The surface this antibody Fv covers combines hydrophobic and charged side chains on helices, strands and loops of an archaeal PINc nucleotide-binding protein.

Target: MDIVVDANILFSALIKDDHIRGLLLFIKHKIYVPEFILDEINKYKEEIIKRGNISEEEFKEVFNEILENSKINIVPKEDFESYIGKAREISPDLKDIHYFALALKLNCPICSDDKDFKRQDKVKILKTSEVDIY

Starting design: VH: QVQLQHSGGGLEQPGGSLRISCAASGFTFGIYRYSWVRQAPGKGLQWVSTISDTGDSEHYADSVRGRFTVSRDTSKNMVYLQMNSLRVEDTALYYCVKERNVRDFWGQGTLVTVSS VL: DIQMTQSPATLSVSPGETVTLSCRASQSIEYKWAWYRHKAGQAPMILVSGNPFFVSGAPARFSGSGYGTEFTLTITSLQSEDFAVYYCLQSKNAPWTFGQGTKVEVK

Backbone model:
């Protein structure tokens, strides 16, 4: 089973949340994120550097290590673009339409602890506590 | 060690067909997307085709659309480019490229020659 | 399609010099640019990228800058392996397009 993770999951991993890092490493399913996540994580770079107590170079290195070690698939916008229209209809917040579009394409759940994701019934939302691990 | 090993290049006549291949090793194959980039003699680099990490999305340059098909076999760690209805302008050194938006790695290329 | 135009076409320089190569996009590509070195008989090698998550594997003498439509590659203290052809690439919109190349050759 495939799963899409939201930006807050990667944010938590970047600021050294050991529970989330363990989740990403041992999750039973293939992890997918839309390319848009790169823009979102970069938007919060200064906050991540501060809260993670790391350098800018470490920020890039840690992000790339998380992607590699957790085998995260980054999906280009053109690969799910045809689902953006439907995602706009169902996503509670317009900033999340890329995650919904990718989940619709893959016909899979989104992992998120953000309650706003559950304000629709077309895509299954799993909290971090509900995801299967090894 | 990361490797992208090319095979299948050679000489063909216009209108002919050829399949070139790229064998991957030393990394997790299934999380990368793969592109073909070519260089004709005396010319620069030209993107040809890309296949997604899931294998369900394929993209082509206009010059090859309808004639070339990119595919992958995750069980064998292979990427393929099927080239049909070959033209003289398809003559080039073809590179296989692995990418994931933050870093890429290029194979050494395989030569395809199309001439009468 | 987005056109990428490089200048100069050819540059004749001596080892140890510092050079700057230029690339211009026909419309804004924001930070979605990269520079490659292509030495004869070898695969192209990515040197630098505008991608904020890019971690360079290339020597520190290579640096790049730019946002929008104008981008540069700077090579400090040219080495023997740096006499090659250099390409810029845009990855903002498909089809992804390369510049026509800049040849850096020994004087």
């Amino acid at each position: 089973m495939d799963i899409v993770v939201d930006a807050n999951i990667l944010f938590s991993a970047l600021i050294k949340d050991d529970h989330i890092r363990g989740l990403l490493l041992f999750i039973k399913h293939k992890i997918y994120v839309p390319e848009f996540i790169l823009d979102e994580i970069n938007k919060y770079k200064e906050e991540i550097i501060k809260r993670g107590n790391i350098s800018e170079e470490e920020f890039k290195e840690v992000f790339n290590e998380i992607l590699e070690n957790s085998k995260i698939n980054i999906v280009p916008k053109e690969d799910f673009e045809s689902y953006i229209g439907k995602a706009r209809e169902i996503s509670p917040d317009l900033k999340d339409i890329h995650y919904f579009a990718l989940a619709l394409k893959l016909n899979c759940p989104i992992c998120s602890d953000d309650k706003d994701f559950k304000r629709q019934d077309k895509v299954k939302i799993l909290k971090t506590s509900e995801v299967d691990i090894y | 060690q990361v490797q992208l090993q090319h095979s299948g290049g050679g000489l063909e006549q216009p209108g002919g067909s050829l399949r070139i291949s790229c064998a991957a090793s030393g990394f997790t194959f299934g999380i990368y997307r793969y592109s073909w980039v070519r260089q004709a003699p005396g010319k620069g680099l030209q993107w040809v085709s890309t296949i997604s990490d899931t294998g369900d999305s394929e993209h082509y340059a206009d010059s090859v659309r309808g004639r070339f098909t990119v595919s992958r076999d995750t069980s064998k760690n292979m990427v393929y480019l099927q080239m049909n209805s070959l033209r003289v302008e398809d003559t080039a050194l073809y590179y296989c490229v692995k990418e994931r938006n933050v870093r890429d790695f290029w194979g050494q290329g395989t030569l395809v020659t199309v001439s009468s | 399609d987005i056109q990428m135009t490089q200048s100069p076409a050819t540059l004749s320089v001596s080892p140890g010099e510092t050079v700057t190569l230029s690339c211009r996009a026909s419309q804004s590509i924001e930070y979605k640019w990269a520079w490659y070195r292509h030495k004869a008989g070898q695969a192209p090698m990515i040197l630098v990228s505008g991608n904020p998550f890019f971690v360079s594997g290339a020597p520190a003498r290579f640096s790049g800058s730019g946002y929008g439509t104008e981008f540069t590659l700077t090579i400090t203290s040219l080495q023997s392996e740096d006499f090659a052809v250099y390409y810029c690439l845009q990855s903002k919109n498909a089809p992804w397009t390369f510049g026509q190349g800049t040849k850096v050759e020994v004087k």

HC and LC mark the binder's heavy and light chains, each numbered sequentially. All structures and outcomes here are computed, not measured.

## Candidate 1

Q: HC R33 rests on target P76, and LC F53 nestles among target L38, I41, N42, F59 and F63. Is HC R33G + LC F53R expected to increase affinity?

A: No, a large decrease is expected, and no reliable pose emerges. Arginine probably suits that mostly hydrophobic patch poorly, though glycine also gives up a packing side chain.

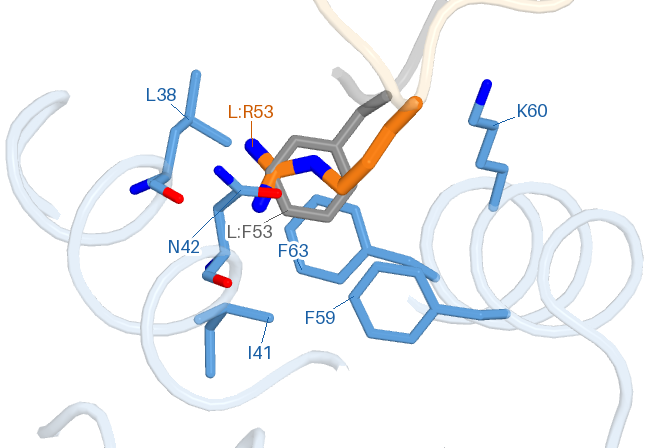
LC F53R on the earlier pose near target L38, F59 and F63, with the old side chain gray, the new orange and target residues blue. Dashes in these pictures mark polar contacts in a single prediction; the discussion ignores those that don't recur across predictions.

## Candidate 2

Q: LC Y31 hydrogen-bonds to target D39, and HC R33 touches target P76. Could you say whether HC R33Q + LC Y31W is likely to hurt the interaction?

A: Yes, it likely hurts badly. The pose is uncertain, so contacts cannot explain why. Both candidates so far remove HC R33, which hints that it matters.

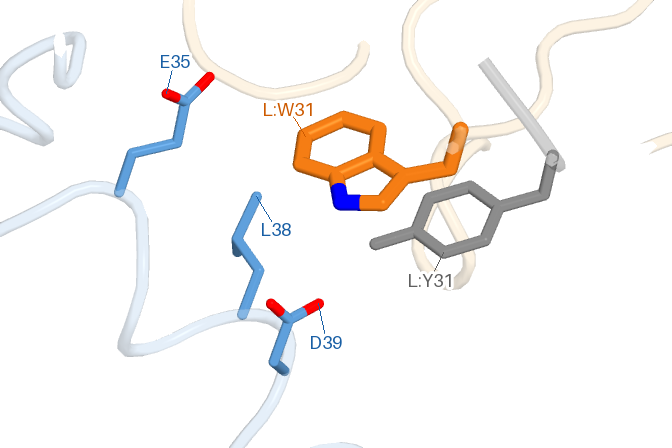
LC Y31W beside target E35, L38 and D39.

## Candidate 3

Q: HC I31 touches target K71, HC R100 engages target L67, E68 and I72, and LC W96 lies against target E78. How would HC I31D + HC R100K + LC W96Y fare?

A: Likely on par with the starting design, which stays. HC D31 pairs with target K30 and LC Y96 hydrogen-bonds to target E78, but HC K100 only grazes the target. Gains and losses may cancel.

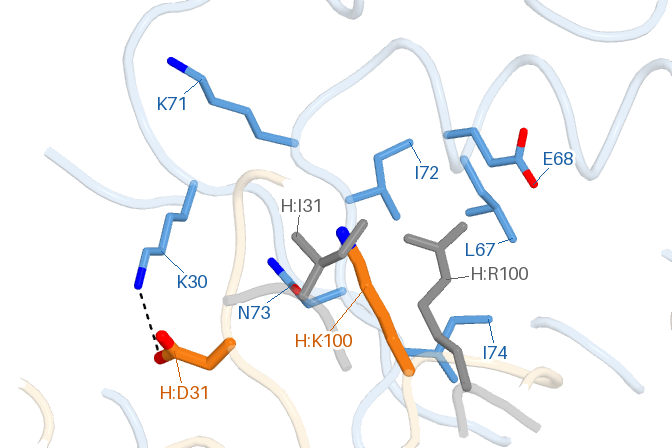
HC R100K and HC I31D near target K30, E68, K71 and I72.

## Candidate 4

Q: LC F54 brushes target K60, and LC K92 has no lasting contact. Does LC F54L + LC K92Y outperform the starting design?

A: Yes, it is predicted to, and becomes the working design. LC L54 packs against target F63, perhaps fitting where a rigid ring could not. The LC Y92 backbone bonds to target K77, and HC R33 gains a salt bridge to target D79. Neither replacement can be credited alone.

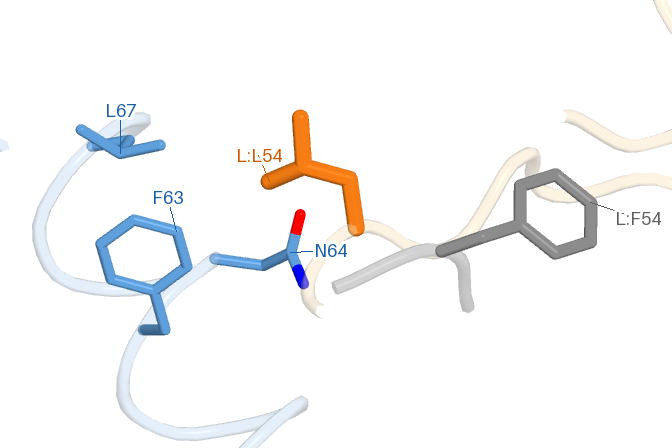
LC F54L beside target F63, N64 and L67.

## Candidate 5

Q: HC S52 skims target D79, HC D53 bonds to target K30, Y32 and N73, and LC Y92 reaches target K77. Does HC S52W + HC D53E + LC Y92M lose affinity?

A: Yes, a large loss is predicted. LC M92 keeps the backbone bond and HC W52 covers target P76 and D79, but HC E53 disengages and HC R33 loses its salt bridge. The bulkier residues may crowd this polar region.

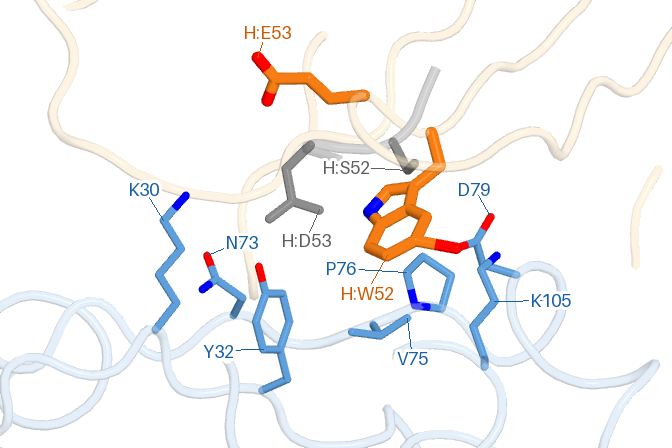
HC D53E and HC S52W near target K30, Y32, N73, P76 and D79.

## Candidate 6

Q: HC D53 has those same partners, while HC S57 touches target D79 and hydrogen-bonds to target K105. Is HC D53P + HC S57G expected to raise affinity?

A: No, a steep drop is expected. The pose shifts, and both new residues make only glancing contact. Losing the carboxylate and hydroxyl plausibly loosens this loop's hold.

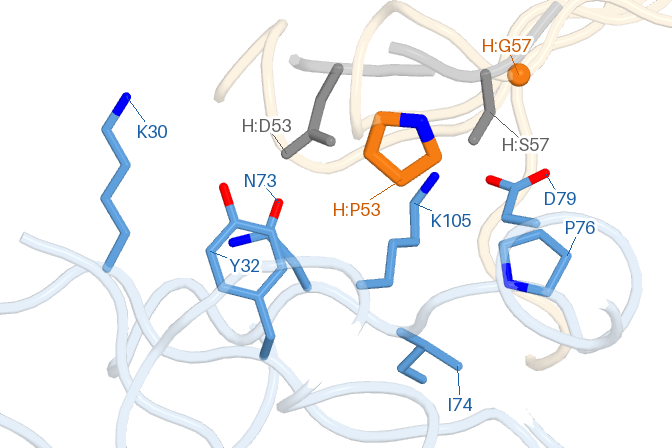
HC D53P and HC S57G near target K30, N73, D79 and K105.

## Candidate 7

Q: HC D53 pairs with target K30, and LC L54 sits against target F63. Would you mind saying whether HC D53P + LC L54V is likely to do harm?

A: Yes, it likely does considerable harm. The binder again shifts, with proline hardly engaged. LC V54 leaves target F63 and merely brushes target K60, so valine may be too short.

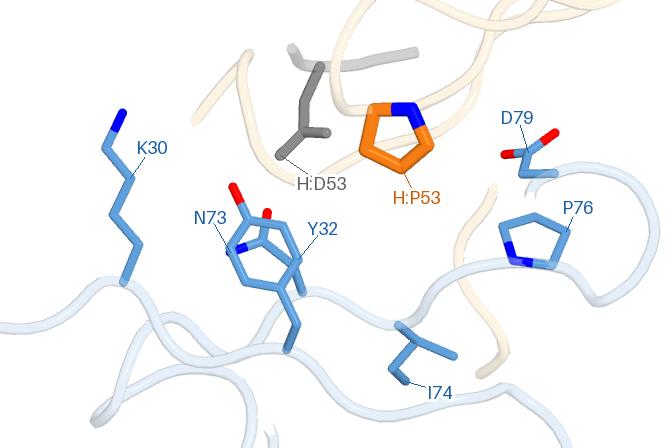
HC D53P near target K30, Y32 and N73.

## Candidate 8

Q: HC R33 holds target P76 and D79, HC S52 grazes target D79, and LC F53 occupies the hydrophobic patch. Were the binder to carry HC R33Y + HC S52T + LC F53Y, how would it fare?

A: Likely far worse than the working design, with no dependable pose. HC Y33 cannot form a salt bridge, and burying the LC Y53 hydroxyl could be costly.

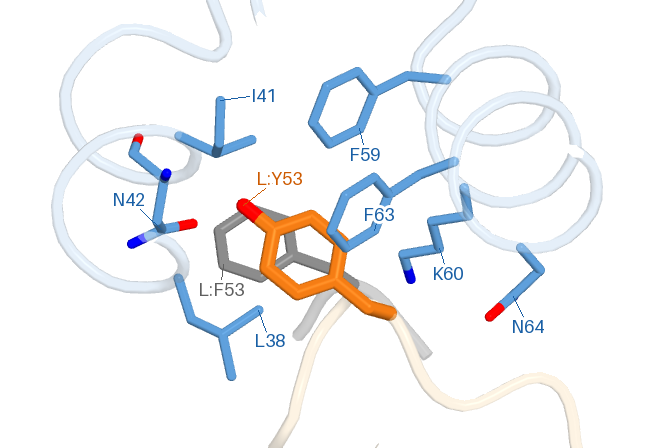
LC F53Y among target L38, I41, F59 and F63.

## Candidate 9

Q: LC N51 skims target L38, LC F53 contacts target F59, F63 and their neighbours, and LC V55 touches target N64. Does LC N51R + LC F53A + LC V55P beat the working design?

A: No, it is predicted to fall far short, and its placement is unresolved. Alanine would leave the hydrophobic patch largely unfilled, though the other replacements could also disturb the loop.

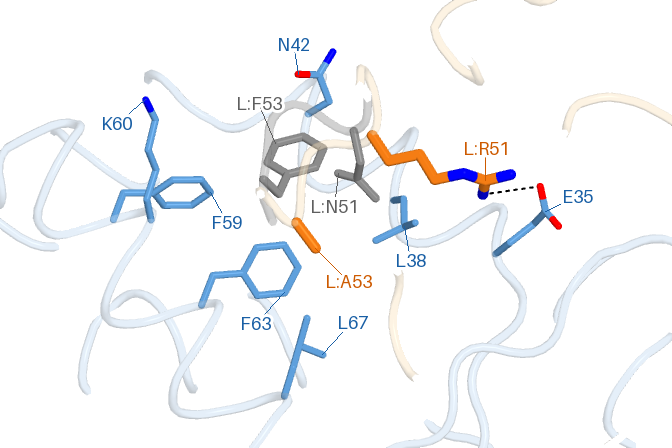
LC F53A and LC N51R near target E35, L38, F59 and F63.

## Candidate 10

Q: HC D53 bonds to target K30, Y32 and N73, and the HC D56 backbone to target K105. Does HC D53P + HC D56N give up affinity?

A: Yes, a great deal in the prediction, which yields no trustworthy pose. Every candidate with HC P53 has dropped sharply, making proline a suspect, although it never appears alone.

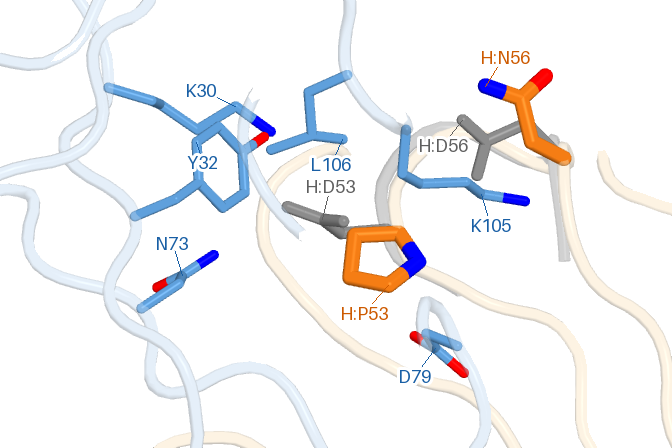
HC D53P and HC D56N on the earlier pose, near target K30, Y32, N73 and K105.

## Candidate 11

Q: HC R100 bonds to target N73 and the backbone of target L67, S70 and I72. HC R103 grazes target N64 and E68, and LC V55 touches N64. Is HC R100P + HC R103F + LC V55L expected to strengthen binding?

A: No, much weaker binding is expected, without a settled pose. Lysine was tolerated at HC 100 in candidate 3, so proline's rigidity and lack of a hydrogen-bond donor may matter, as may the accompanying replacements.

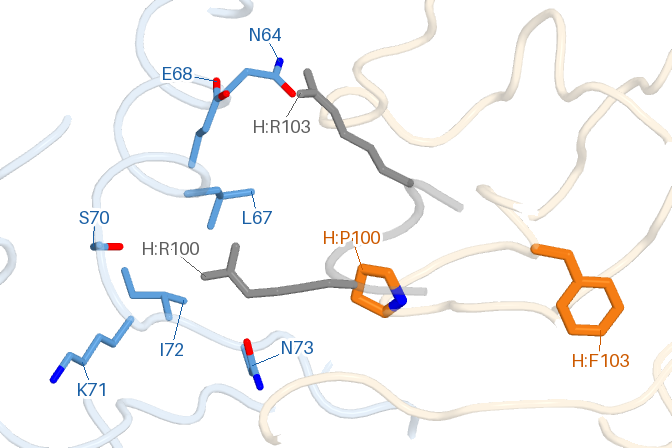
HC R100P and HC R103F on the earlier pose, near target N64, L67, E68 and I72.

## Candidate 12

Q: HC S57 contacts target D79 and K105, LC Y92 target K77, and LC W96 target E78. Could you tell me whether HC S57N + LC Y92K + LC W96K is likely to hurt?

A: Yes, it likely hurts. HC N57 keeps both partners, but neither lysine finds a stable contact. Target E78 seems to prefer a ring to lie against over a flexible opposite charge.

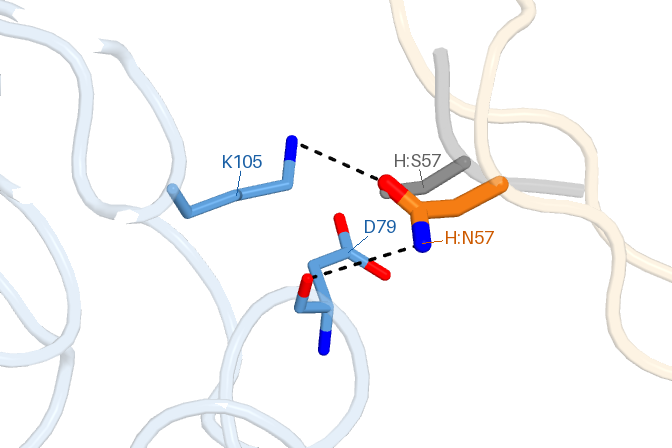
HC S57N beside target D79 and K105.

## Candidate 13

Q: LC K32 forms a salt bridge with target E35, LC N51 skims target L38, and LC P52 brushes target N42 and K60. How would LC K32Y + LC N51F + LC P52D compare?

A: Likely better, and it becomes the working design. LC Y32 packs against target E35 and D39, hydrogen-bonding to the latter. LC F51 covers target L38 and N42, and LC D52 pairs with target K45 despite the nearby like charge of target E56. Broader coverage of this helix probably outweighs the lost salt bridges, which include HC D53 to target K30.

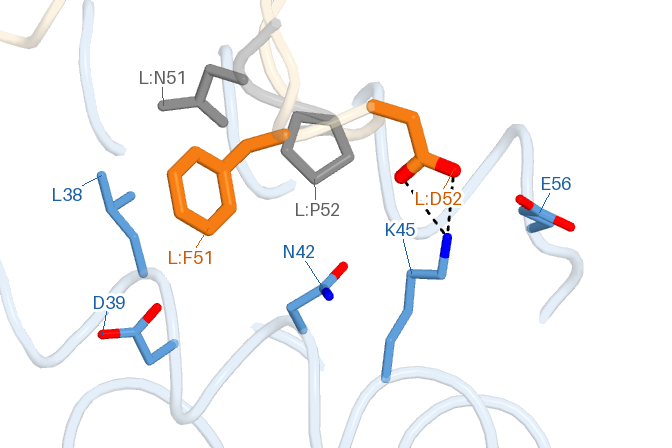
LC P52D and LC N51F near target L38, N42, K45 and E56.

## Candidate 14

Q: LC E30 sits near the like-charged target D39, and LC Y31 now rests on target N42. Does LC E30D + LC Y31L outperform the working design?

A: Yes, it is predicted to, and both replacements are kept. LC L31 preserves the packing, while the shorter LC D30 stays clear of the target. Reduced repulsion is a plausible reason.

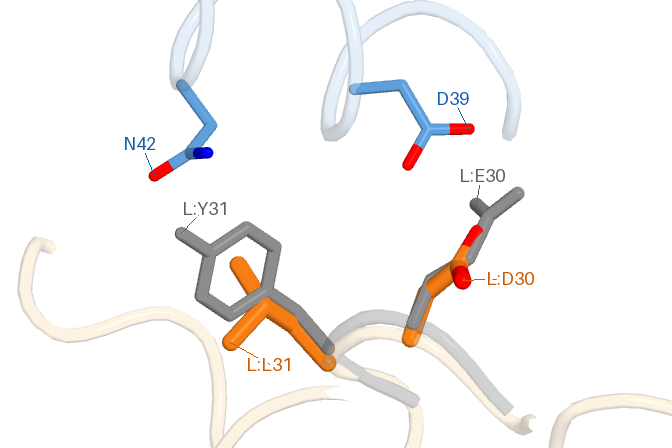
LC Y31L and LC E30D beside target D39 and N42.

## Candidate 15

Q: LC Y32 engages target E35 and D39, and LC F51 covers target L38 and N42. Does LC Y32R + LC F51Y lose affinity?

A: No, predicted affinity is about the same, and the working design stays. LC R32 forms salt bridges with target E35 and D39, while LC Y51 keeps target L38 and hydrogen-bonds to D39. These polar contacts may only repay the cost of shedding water.

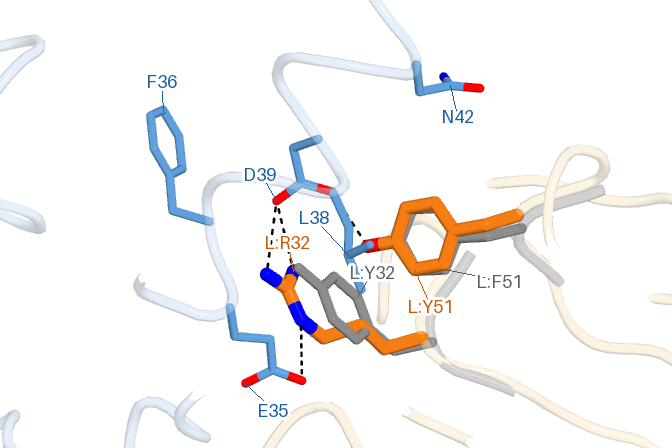
LC F51Y and LC Y32R near target E35, L38, D39 and N42.

## What the target wants

Candidate 14 is the best overall, predicted to bind far better than the start through a confidently modelled interface. It carries LC E30D + Y31L + K32Y + N51F + P52D + F54L + K92Y.

Final design: VH: QVQLQHSGGGLEQPGGSLRISCAASGFTFGIYRYSWVRQAPGKGLQWVSTISDTGDSEHYADSVRGRFTVSRDTSKNMVYLQMNSLRVEDTALYYCVKERNVRDFWGQGTLVTVSS VL: DIQMTQSPATLSVSPGETVTLSCRASQSIDLYWAWYRHKAGQAPMILVSGFDFLVSGAPARFSGSGYGTEFTLTITSLQSEDFAVYYCLQSYNAPWTFGQGTKVEVK

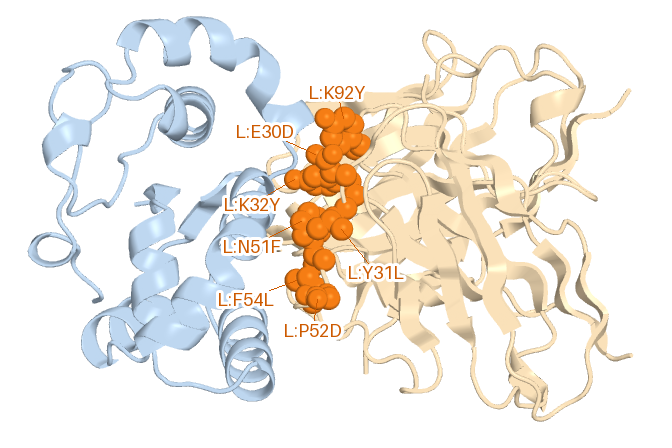
The final complex, with the target pale blue, the binder pale orange and changed side chains as orange spheres.

The predictions favor hydrophobic cover for target L38, I41, F59 and F63: phenylalanine at LC 53, flanked by an aromatic at LC 51 and leucine at LC 54. Around it, they favor leucine at LC 31, tyrosine or arginine at LC 32, and aspartate at LC 52 facing target K45. Target K77 takes a backbone bond from LC Y92, and target E78 suits a ring at LC 96.

The heavy chain's favored contacts are mostly polar: HC R33, S57 and H59 at target D79, HC D56 at target K105, HC R103 at target E68, and HC R100 and N101 along the target backbone around I72.

Because replacements always came in groups, the cautions are inferences. The predictions favor leaving HC R33, HC D53 and LC F53 in place, and avoiding proline at HC 53 or 100, lysine at LC 92 or 96, and a long acidic side chain at LC 30 near target D39.